Scientist: How does an antibody grip a patch where flexible, positively charged lysines and an arginine sit among tyrosines and an isoleucine? That is the problem at this largely helical site on Cas2, a CRISPR-associated endoribonuclease from Brachyspira.

The target is: MPFRLEDKYLILLIFFDLPTKTKYEKRIATKFRNHLLKDGFFMIQFSVYARISKNYALLEKHINRINKYLPNNGSVKTLIINKEQYNSMKELINTEEYNFEKCYRNSNQILYL

The starting Fv is: VH: EVQLQESGAELMKPGASVKISCKATGYTGIYAYYEWIKQRPGHSLEWIGEIDLLDGDTYYNEKVKGKVTFTADASSNTAYMQLSSLTSEDSAVYYCARRDSTDVYWGQGTTLTVSS VL: DIELTQSPATLSVTPGDSVSLSCRASQSVDNFLHWYQQKSHESPRLLIKYANTLESGIPSRFSGSGSGTDFTLSINSVETEDFGVYFCQQTKSDTDTFGGGTKLDIK

Structure prediction before any mutation:
Amino acid sequence: MPFRLEDKYLILLIFFDLPTKTKYEKRIATKFRNHLLKDGFFMIQFSVYARISKNYALLEKHINRINKYLPNNGSVKTLIINKEQYNSMKELINTEEYNFEKCYRNSNQILYL
Amino acid sequence: EVQLQESGAELMKPGASVKISCKATGYTGIYAYYEWIKQRPGHSLEWIGEIDLLDGDTYYNEKVKGKVTFTADASSNTAYMQLSSLTSEDSAVYYCARRDSTDVYWGQGTTLTVSS
Amino acid sequence: DIELTQSPATLSVTPGDSVSLSCRASQSVDNFLHWYQQKSHESPRLLIKYANTLESGIPSRFSGSGSGTDFTLSINSVETEDFGVYFCQQTKSDTDTFGGGTKLDIK
């Protein structure tokens, strides 16, 4: 089914599980997370990040950048969803200290979903 | 196989500066730290610090504040250590070591002699 | 800085003896403690990583034990090529430290 231009907003979700036992592993994990933040991802919960994109071509560029700074060890997975799917996410529990999307909105980062 | 090649022995006068290099070959990843270790004759190993090859982040032993500067060239897999205002206390063998999450590789050492 | 204290400073033995070298940390380094051998005019050689993992190519007569603050390097039946200086290193903190060394001499 074709989407209208405004319905074509896409969200790139990234999920990761990286080793953090040694000080070097901890530093690598922190640098990976910082690369995601610098590339415009925002955290929705620990080890789960999201990036809003206007189209698949921009998503491909973001994936290509992620590939350039992947850690040598661990697991990194991506999933592309549309805005409707993202907005359908249910918060079964979300205590105040775990509300990371609130922090993102309040930091003057660009986009609301 | 990863191999480290340090620059050759140096004979220097007090007050001068010297730059020691450490080049890695056979490397396959981007996340690595170059460590620098000093050893005076008859003494233990002294950790000087390390530099992250990827972004240039440095970690120095506080005891070498103002004496040592690390740089790195990721494109050539080469780390550098510059020693300034040399004194006889700087006469030592200087080792480089390259560390990733699982392995460490040592250079053969660079002998620095500072004499008046 | 985490201080590493090695003892004894010197250990004189006859080939065939079994020995234990001690490394004590001023605070816990978990298992981020490594053992090196250094012979005269050579680079340090990694023997044991992460307290008890034998490095590839190192003879099985070498073993490591301990965690937290107290660590031991054991050499079962010392051979003539084993004489030299042994160092421990911690990599728990952002500032690495080495012990003062234990010299293993022939008696």
């Amino acid at each position: 089914m074709p989407f209208r231009l405004e319905d074509k907003y896409l969200i790139l979700l990234i999920f990761f599980d990286l080793p953090t036992k040694t000080k070097y592993e901890k530093r690598i994990a922190t640098k990976f997370r910082n690369h995601l933040l610098k590339d415009g991802f925002f955290m929705i919960q620990f080890s789960v990040y999201a990036r809003i994109s206007k189209n698949y071509a921009l998503l491909e560029k973001h994936i290509n950048r992620i590939n350039k700074y992947l850690p040598n060890n661990g697991s990194v997975k991506t999933l592309i969803i549309n805005k409707e799917q993202y907005n359908s996410m249910k918060e079964l529990i979300n205590t105040e200290e775990y509300n990371f999307e609130k922090c993102y909105r309040n930091s003057n980062q660009i986009l609301y979903l | 196989e990863v191999q480290l090649q340090e620059s050759g022995a140096e004979l220097m006068k007090p007050g001068a500066s010297v730059k020691i290099s450490c080049k890695a070959t056979g490397y396959t990843g981007i996340y690595a730290y170059y460590e620098w270790i000093k050893q005076r004759p008859g003494h233990s190993l002294e950790w000087i610090g390390e530099i992250d090859l990827l972004d240039g982040d440095t970690y120095y032993n506080e005891k070498v504040k103002g004496k040592v500067t690390f740089t790195a060239d990721a494109s050539s897999n080469t780390a550098y250590m510059q020693l300034s205002s040399l004194t006889s206390e700087d006469s030592a063998v200087y080792y480089c070591a390259r560390r990733d999450s699982t392995d460490v590789y040592w250079g053969q050492g660079t002998t620095l002699t500072v004499s008046s | 800085d985490i201080e590493l204290t090695q003892s004894p400073a010197t250990l004189s033995v006859t080939p065939g003896d079994s020995v234990s070298l001690s490394c004590r940390a001023s605070q816990s380094v978990d298992n981020f403690l490594h053992w090196y051998q250094q012979k005269s005019h050579e680079s340090p050689r990694l023997l044991i990583k992460y307290a008890n993992t034998l490095e590839s190519g190192i003879p099985s007569r070498f073993s490591g034990s301990g965690s937290g603050t107290d660590f031991t390097l054991s050499i079962n039946s010392v051979e003539t090529e084993d004489f030299g200086v042994y160092f421990c290193q911690q990599t728990k903190s952002d500032t690495d430290t080495f012990g003062g060394g234990t010299k293993l001499d022939i008696k």

Colleague: Every structure and binding outcome here is a computational estimate, and none has been measured. H: and L: mark the binder's heavy and light chains, target residues have no prefix, and numbering is sequential along each chain.

Scientist: The opening step combines H:D57E in CDR-H2 with H:D100S and H:S101E in CDR-H3. H:D57 forms a salt bridge with K31, H:D100 has no consistent partner, and H:S101 grazes E25. Is this variant a poorer binder than the start?

Colleague: No, it is predicted to be better, and it becomes the current lead. H:E57 keeps the bridge, while H:E101 lies against E25, I28 and N72. H:Y31 also gains contact with K31 and H35, and H:Y33 with K31. The longer reach of H:E101 may help, but the swaps are not separated.

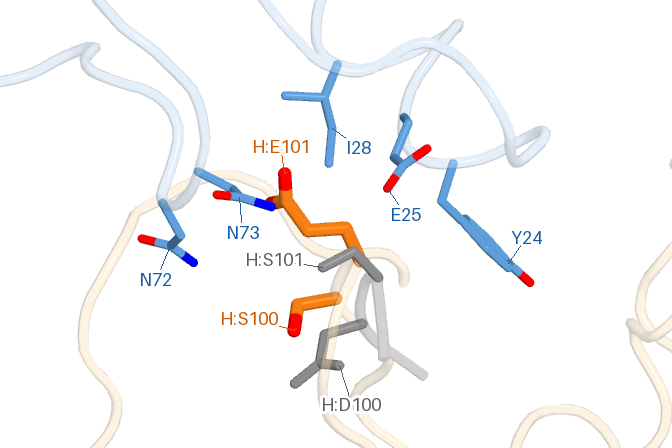
H:S101E and H:D100S are shown with Y24, E25, I28 and N72, with old side chains gray, new ones orange and target residues blue. The close-ups each come from a single predicted structure, whose polar contacts are dashed; the text goes by what most predictions agree on, which may be fewer bonds.

Scientist: H:Y31 in CDR-H1 touches I28, K31, H35, Y69, L70 and P71, and hydrogen-bonds to the Y69 backbone. I wonder whether H:Y31D weakens binding.

Colleague: Yes, predicted binding is far weaker, so the tyrosine stays. No reliable bound arrangement emerges. Aspartate is probably too short and polar to replace a ring covering so much surface.

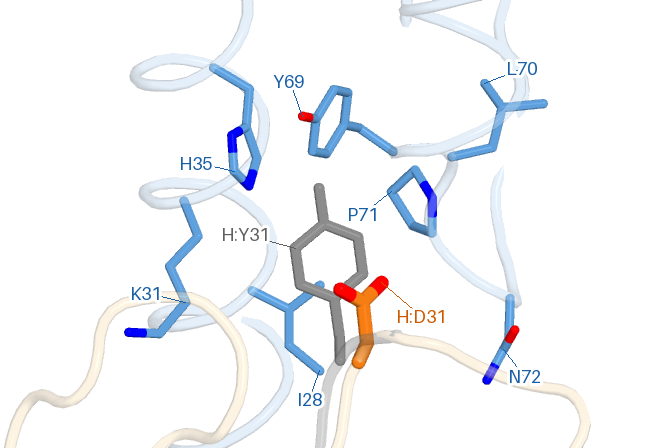
H:Y31D is laid onto the earlier design's pose, beside I28, K31, H35, Y69 and P71.

Scientist: H:D55 in CDR-H2 pairs with K31. Can I order H:D55P without worrying about losing binding?

Colleague: No, binding is expected to drop sharply, and the current lead stands. The variant cannot be placed with confidence. Proline removes the charge and restricts the backbone, and either could be responsible.

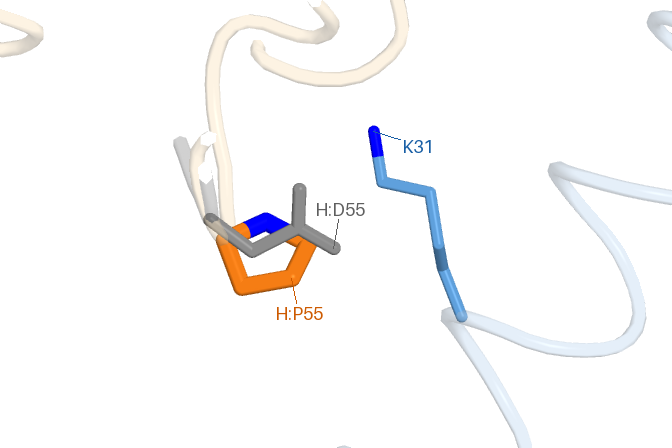
H:D55P is shown with K31.

Scientist: Nearby, H:E57 also bridges to K31. Is the H:E57L variant a poorer binder than the current lead?

Colleague: Yes, far poorer in the predictions, so it is dropped. Its binding geometry is uncertain, but leucine cannot pair with lysine, which suggests that the acid matters even with other acids around K31.

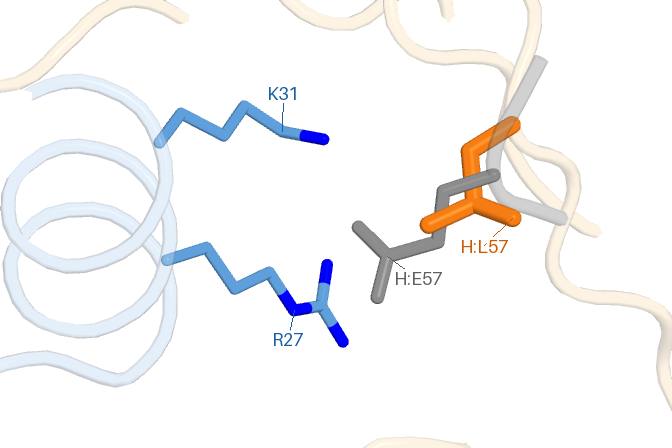
H:E57L is shown with R27 and K31.

Scientist: H:Y59 in CDR-H2 rests against R27 and hydrogen-bonds to it. Might you tell me whether H:Y59K makes a weaker binder?

Colleague: Not weaker, just about equivalent as modelled, and the current lead is unchanged. Lysine still lies along R27 despite their like charges. H:E50 loses its contacts with Y24, while H:R99 gains a hydrogen bond there. The retained packing may offset the repulsion.

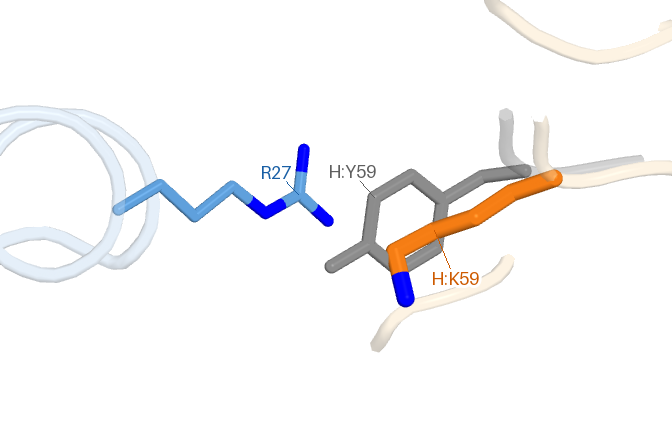
H:Y59K is shown with R27.

Scientist: H:Y33 in CDR-H1 sits against Y24, R27 and K31. Can I order H:Y33P and keep binding?

Colleague: No, a large loss is predicted, so H:Y33 remains. There is no trustworthy model of the complex. Proline presumably cannot span those side chains and may distort the backbone.

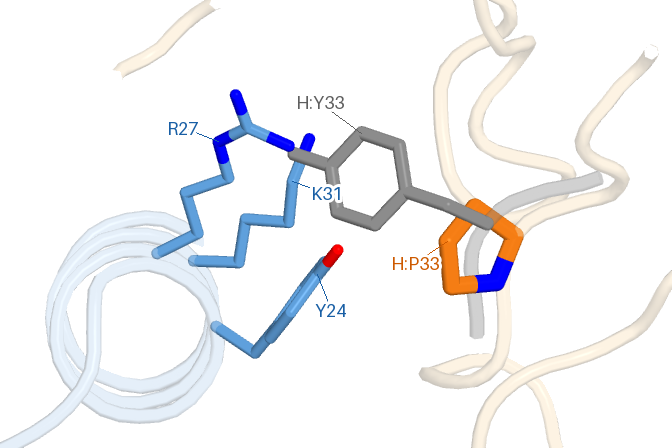
H:Y33P is shown with Y24, R27 and K31.

Scientist: This step pairs H:E35V in CDR-H1 with L:N31D in CDR-L1. H:E35 only brushes Y24, and L:N31 has no lasting contact. Is the pair a poorer binder?

Colleague: No, it is computed to bind better, and both swaps join the current lead. L:D31 forms a salt bridge with K21, while H:V35 has no regular target partner. The new charge pair is a plausible cause, though valine may contribute indirectly.

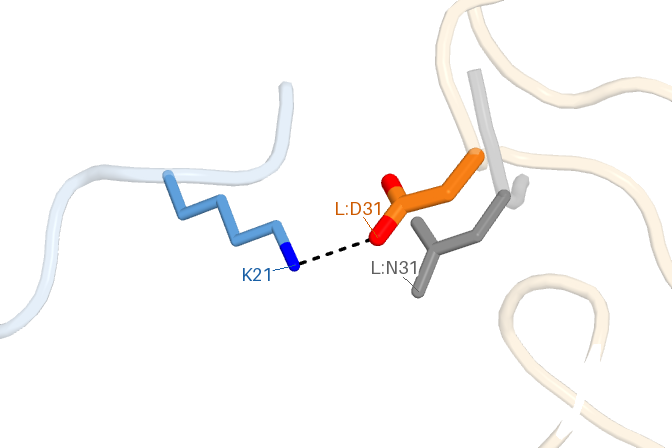
L:N31D is shown with K21.

Scientist: H:T28 makes no consistent target contact, H:Y59 holds R27, and L:D96 in CDR-L3 pairs with K23. I wonder whether H:T28A, H:Y59R and L:D96Y together weaken binding.

Colleague: Yes, greatly, by prediction, and none is kept. No dependable pose emerges. Losing the K23 bridge is a reasonable suspect, since H:59 tolerates a positive lysine, but the blame cannot be assigned.

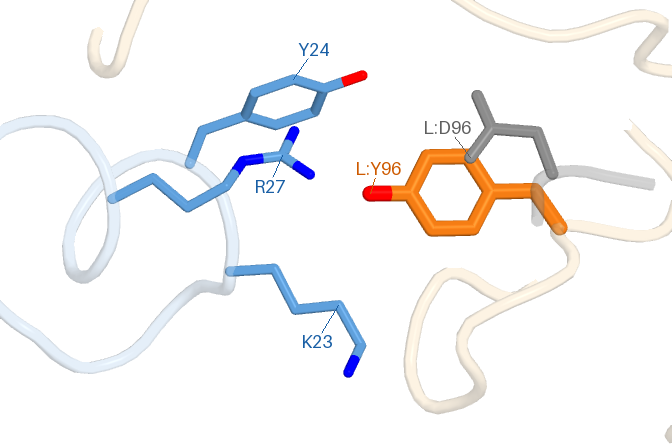
L:D96Y is shown with K23, Y24 and R27.

Scientist: H:Y33 touches Y24, R27 and K31, and H:E57 bridges to K31. H:E101 meets E25, I28 and N72, with hydrogen bonds to N72 and the N73 backbone. Can I safely order H:Y33D, H:E57Q and H:E101Y together?

Colleague: No, predicted binding falls steeply, so the current lead stays. H:D33 pairs with R27, but L:D94 loses its own bridge there. H:Q57 lets go of K31, and H:Y101 keeps the packing without the hydrogen bonds. Together, those losses probably outweigh the new bridge.

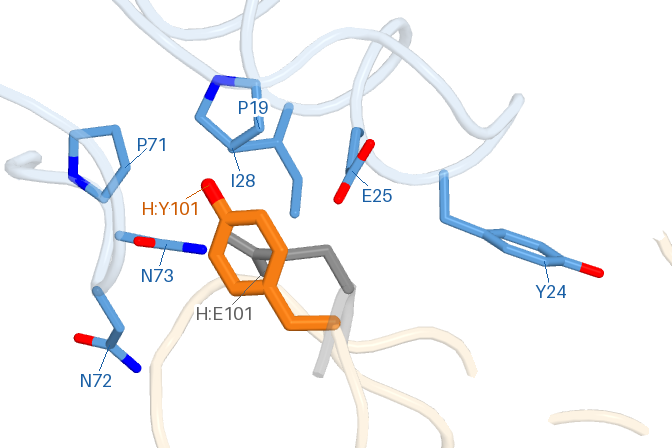
H:E101Y is shown with Y24, E25, I28, N72 and N73.

Scientist: What about H:E101R alone, replacing that glutamate beside E25, I28, N72 and N73? Is it a poorer binder?

Colleague: Yes, it is modelled as poorer and is set aside. Arginine bridges to E25 and still hydrogen-bonds to N72, but loses the I28 contact and the bonds to the N72 and N73 backbone. Fitting that loop seems to matter more than complementing E25's charge.

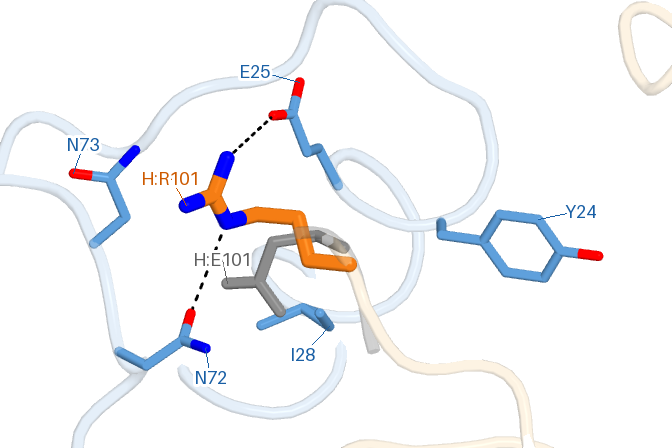
H:E101R is shown with E25, I28, N72 and N73.

Scientist: L:F32 in CDR-L1 leans on K21 and T22. Could you tell me whether L:F32E weakens binding?

Colleague: Not weaker; far stronger, in fact, according to the predictions, and it enters the current lead. L:E32 keeps the T22 contact and hydrogen-bonds to the K23 backbone. Backbone hydrogen bonds also appear between L:T91 and K23 and between H:I30 and N72, and H:Y31 now touches N72. A carboxylate can accept a hydrogen bond that phenylalanine cannot, which may seat the whole interface better.

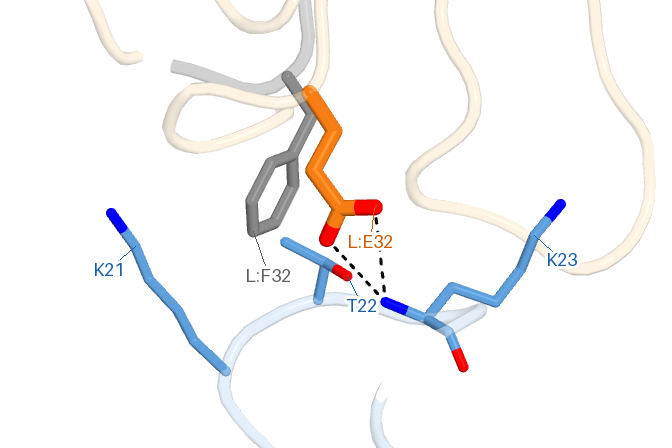
L:F32E is shown with K21, T22 and K23.

Scientist: H:Y33 spans Y24, R27 and K31. H:E50 in CDR-H2 hydrogen-bonds to Y24 and pairs with R27, and L:S93 has a backbone hydrogen bond with K23. Can I order H:Y33L, H:E50G and L:S93N without losing binding?

Colleague: No, a large drop is expected, and none carries forward. H:L33 loses K31, H:G50 has no stable contact, and CDR-H1 releases N72. L:N93 keeps the backbone bond, and H:D52 picks up R27. The heavy-chain swaps look likelier causes, though neither is isolated.

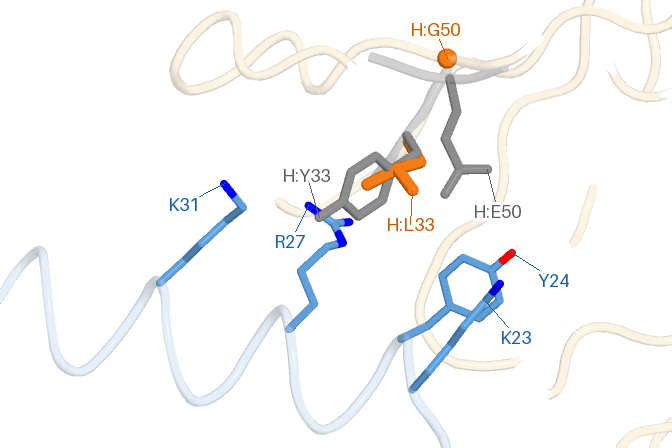
H:Y33L and H:E50G are shown with K23, Y24, R27 and K31.

Scientist: L:D94 in CDR-L3 forms a salt bridge with R27. Is L:D94W a poorer binder than the current lead?

Colleague: Yes, it is predicted to be much poorer, so aspartate stays. Tryptophan merely skims K23. H:I30 loses its bond to N72, H:Y31 its packing there, and H:Y33 its hydrogen bond to K31. Trading the charge pair for bulk may shift the heavy chain too.

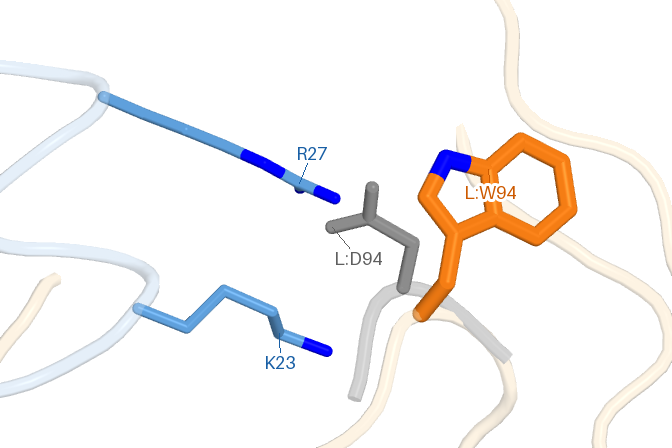
L:D94W is shown with K23 and R27.

Scientist: Returning to H:Y59, with its packing and hydrogen bond at R27, I wonder whether H:Y59H is weaker.

Colleague: Not weaker, just roughly equal in computed binding, and the current lead keeps tyrosine. Histidine preserves both interactions, so a smaller polar ring appears sufficient.

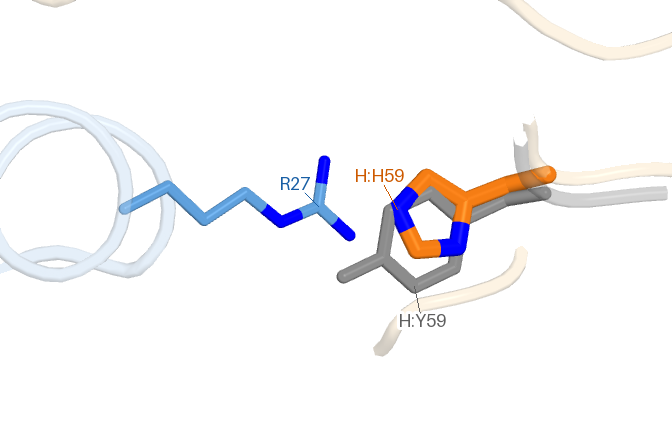
H:Y59H is shown with R27.

Scientist: H:E50 engages Y24 and R27, while L:K92 in CDR-L3 sits near the similarly charged K26. Can I order H:E50F with L:K92Y without worry?

Colleague: No, modelled binding drops heavily, and both are discarded. H:F50 touches Y24 and R27 without the hydrogen bond or salt bridge, and L:Y92 finds no steady partner. Other contacts rearrange, with H:E57 gaining R27 and CDR-H1 loosening from N72. Losing the H:E50 carboxylate may outweigh any relief of repulsion, though the swaps come together.

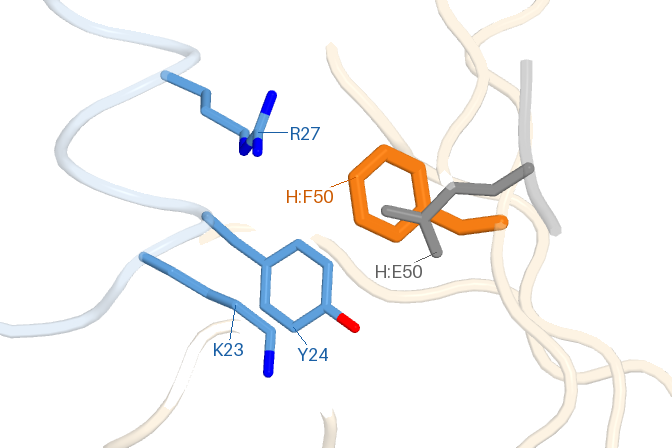
H:E50F is shown with K23, Y24 and R27.

Scientist: H:Y59W puts a larger ring where tyrosine contacts and hydrogen-bonds to R27. Is that a poorer binder?

Colleague: Yes, poorer by prediction, so it is not adopted. Tryptophan touches R27 without a hydrogen bond, and CDR-H1 loses contacts with N72 and a hydrogen bond to K31. Lysine also lacks the R27 bond yet holds steady, so bulk is the likelier problem.

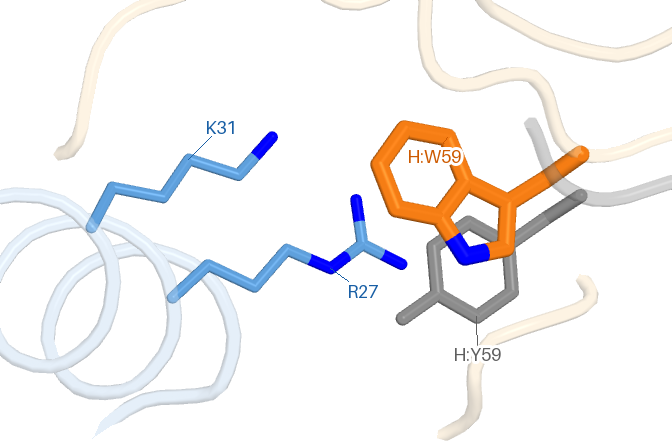
H:Y59W is shown with R27 and K31.

Scientist: Which design is best overall?

Colleague: The one carrying H:E35V, H:D57E, H:D100S, H:S101E, L:N31D and L:F32E. It is predicted to bind far better than the start, with a confidently modelled interface.

Its sequence is: VH: EVQLQESGAELMKPGASVKISCKATGYTGIYAYYVWIKQRPGHSLEWIGEIDLLDGETYYNEKVKGKVTFTADASSNTAYMQLSSLTSEDSAVYYCARRSETDVYWGQGTTLTVSS VL: DIELTQSPATLSVTPGDSVSLSCRASQSVDDELHWYQQKSHESPRLLIKYANTLESGIPSRFSGSGSGTDFTLSINSVETEDFGVYFCQQTKSDTDTFGGGTKLDIK

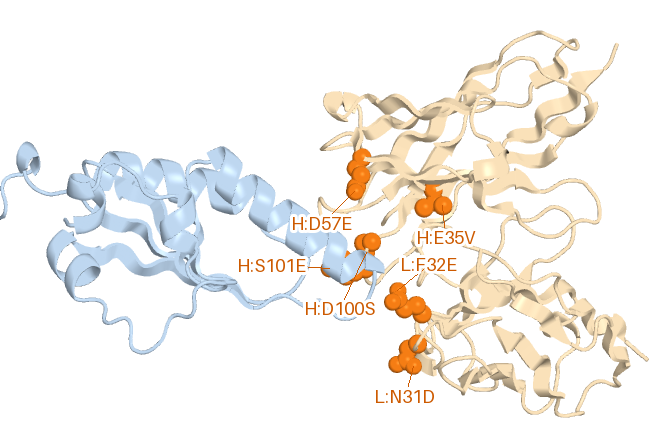
The whole final complex is shown with the target pale blue, the binder pale orange and side chains that differ from the start as orange spheres.

Scientist: So what does this target want from a binder?

Colleague: The predictions favor acids placed against its basic residues: H:D52, H:D55 and H:E57 around K31, H:E50 and L:D94 at R27, L:D96 at K23, and L:D31 at K21. They also favor glutamates that make hydrogen bonds, with L:E32 at the K23 backbone and H:E101 at N72 and N73. Tyrosines at H:31 and H:33 supply broad packing, while H:59 accepts tyrosine, histidine or lysine.

They argue against proline at H:33 or H:55, tryptophan at H:59, arginine at H:101, and hydrophobic replacements for the bridging acids. Negative charge alone is not enough: an acid improves predicted binding in place of the ring at L:32, but greatly reduces it at H:31, where the ring covers a wide stretch of the target.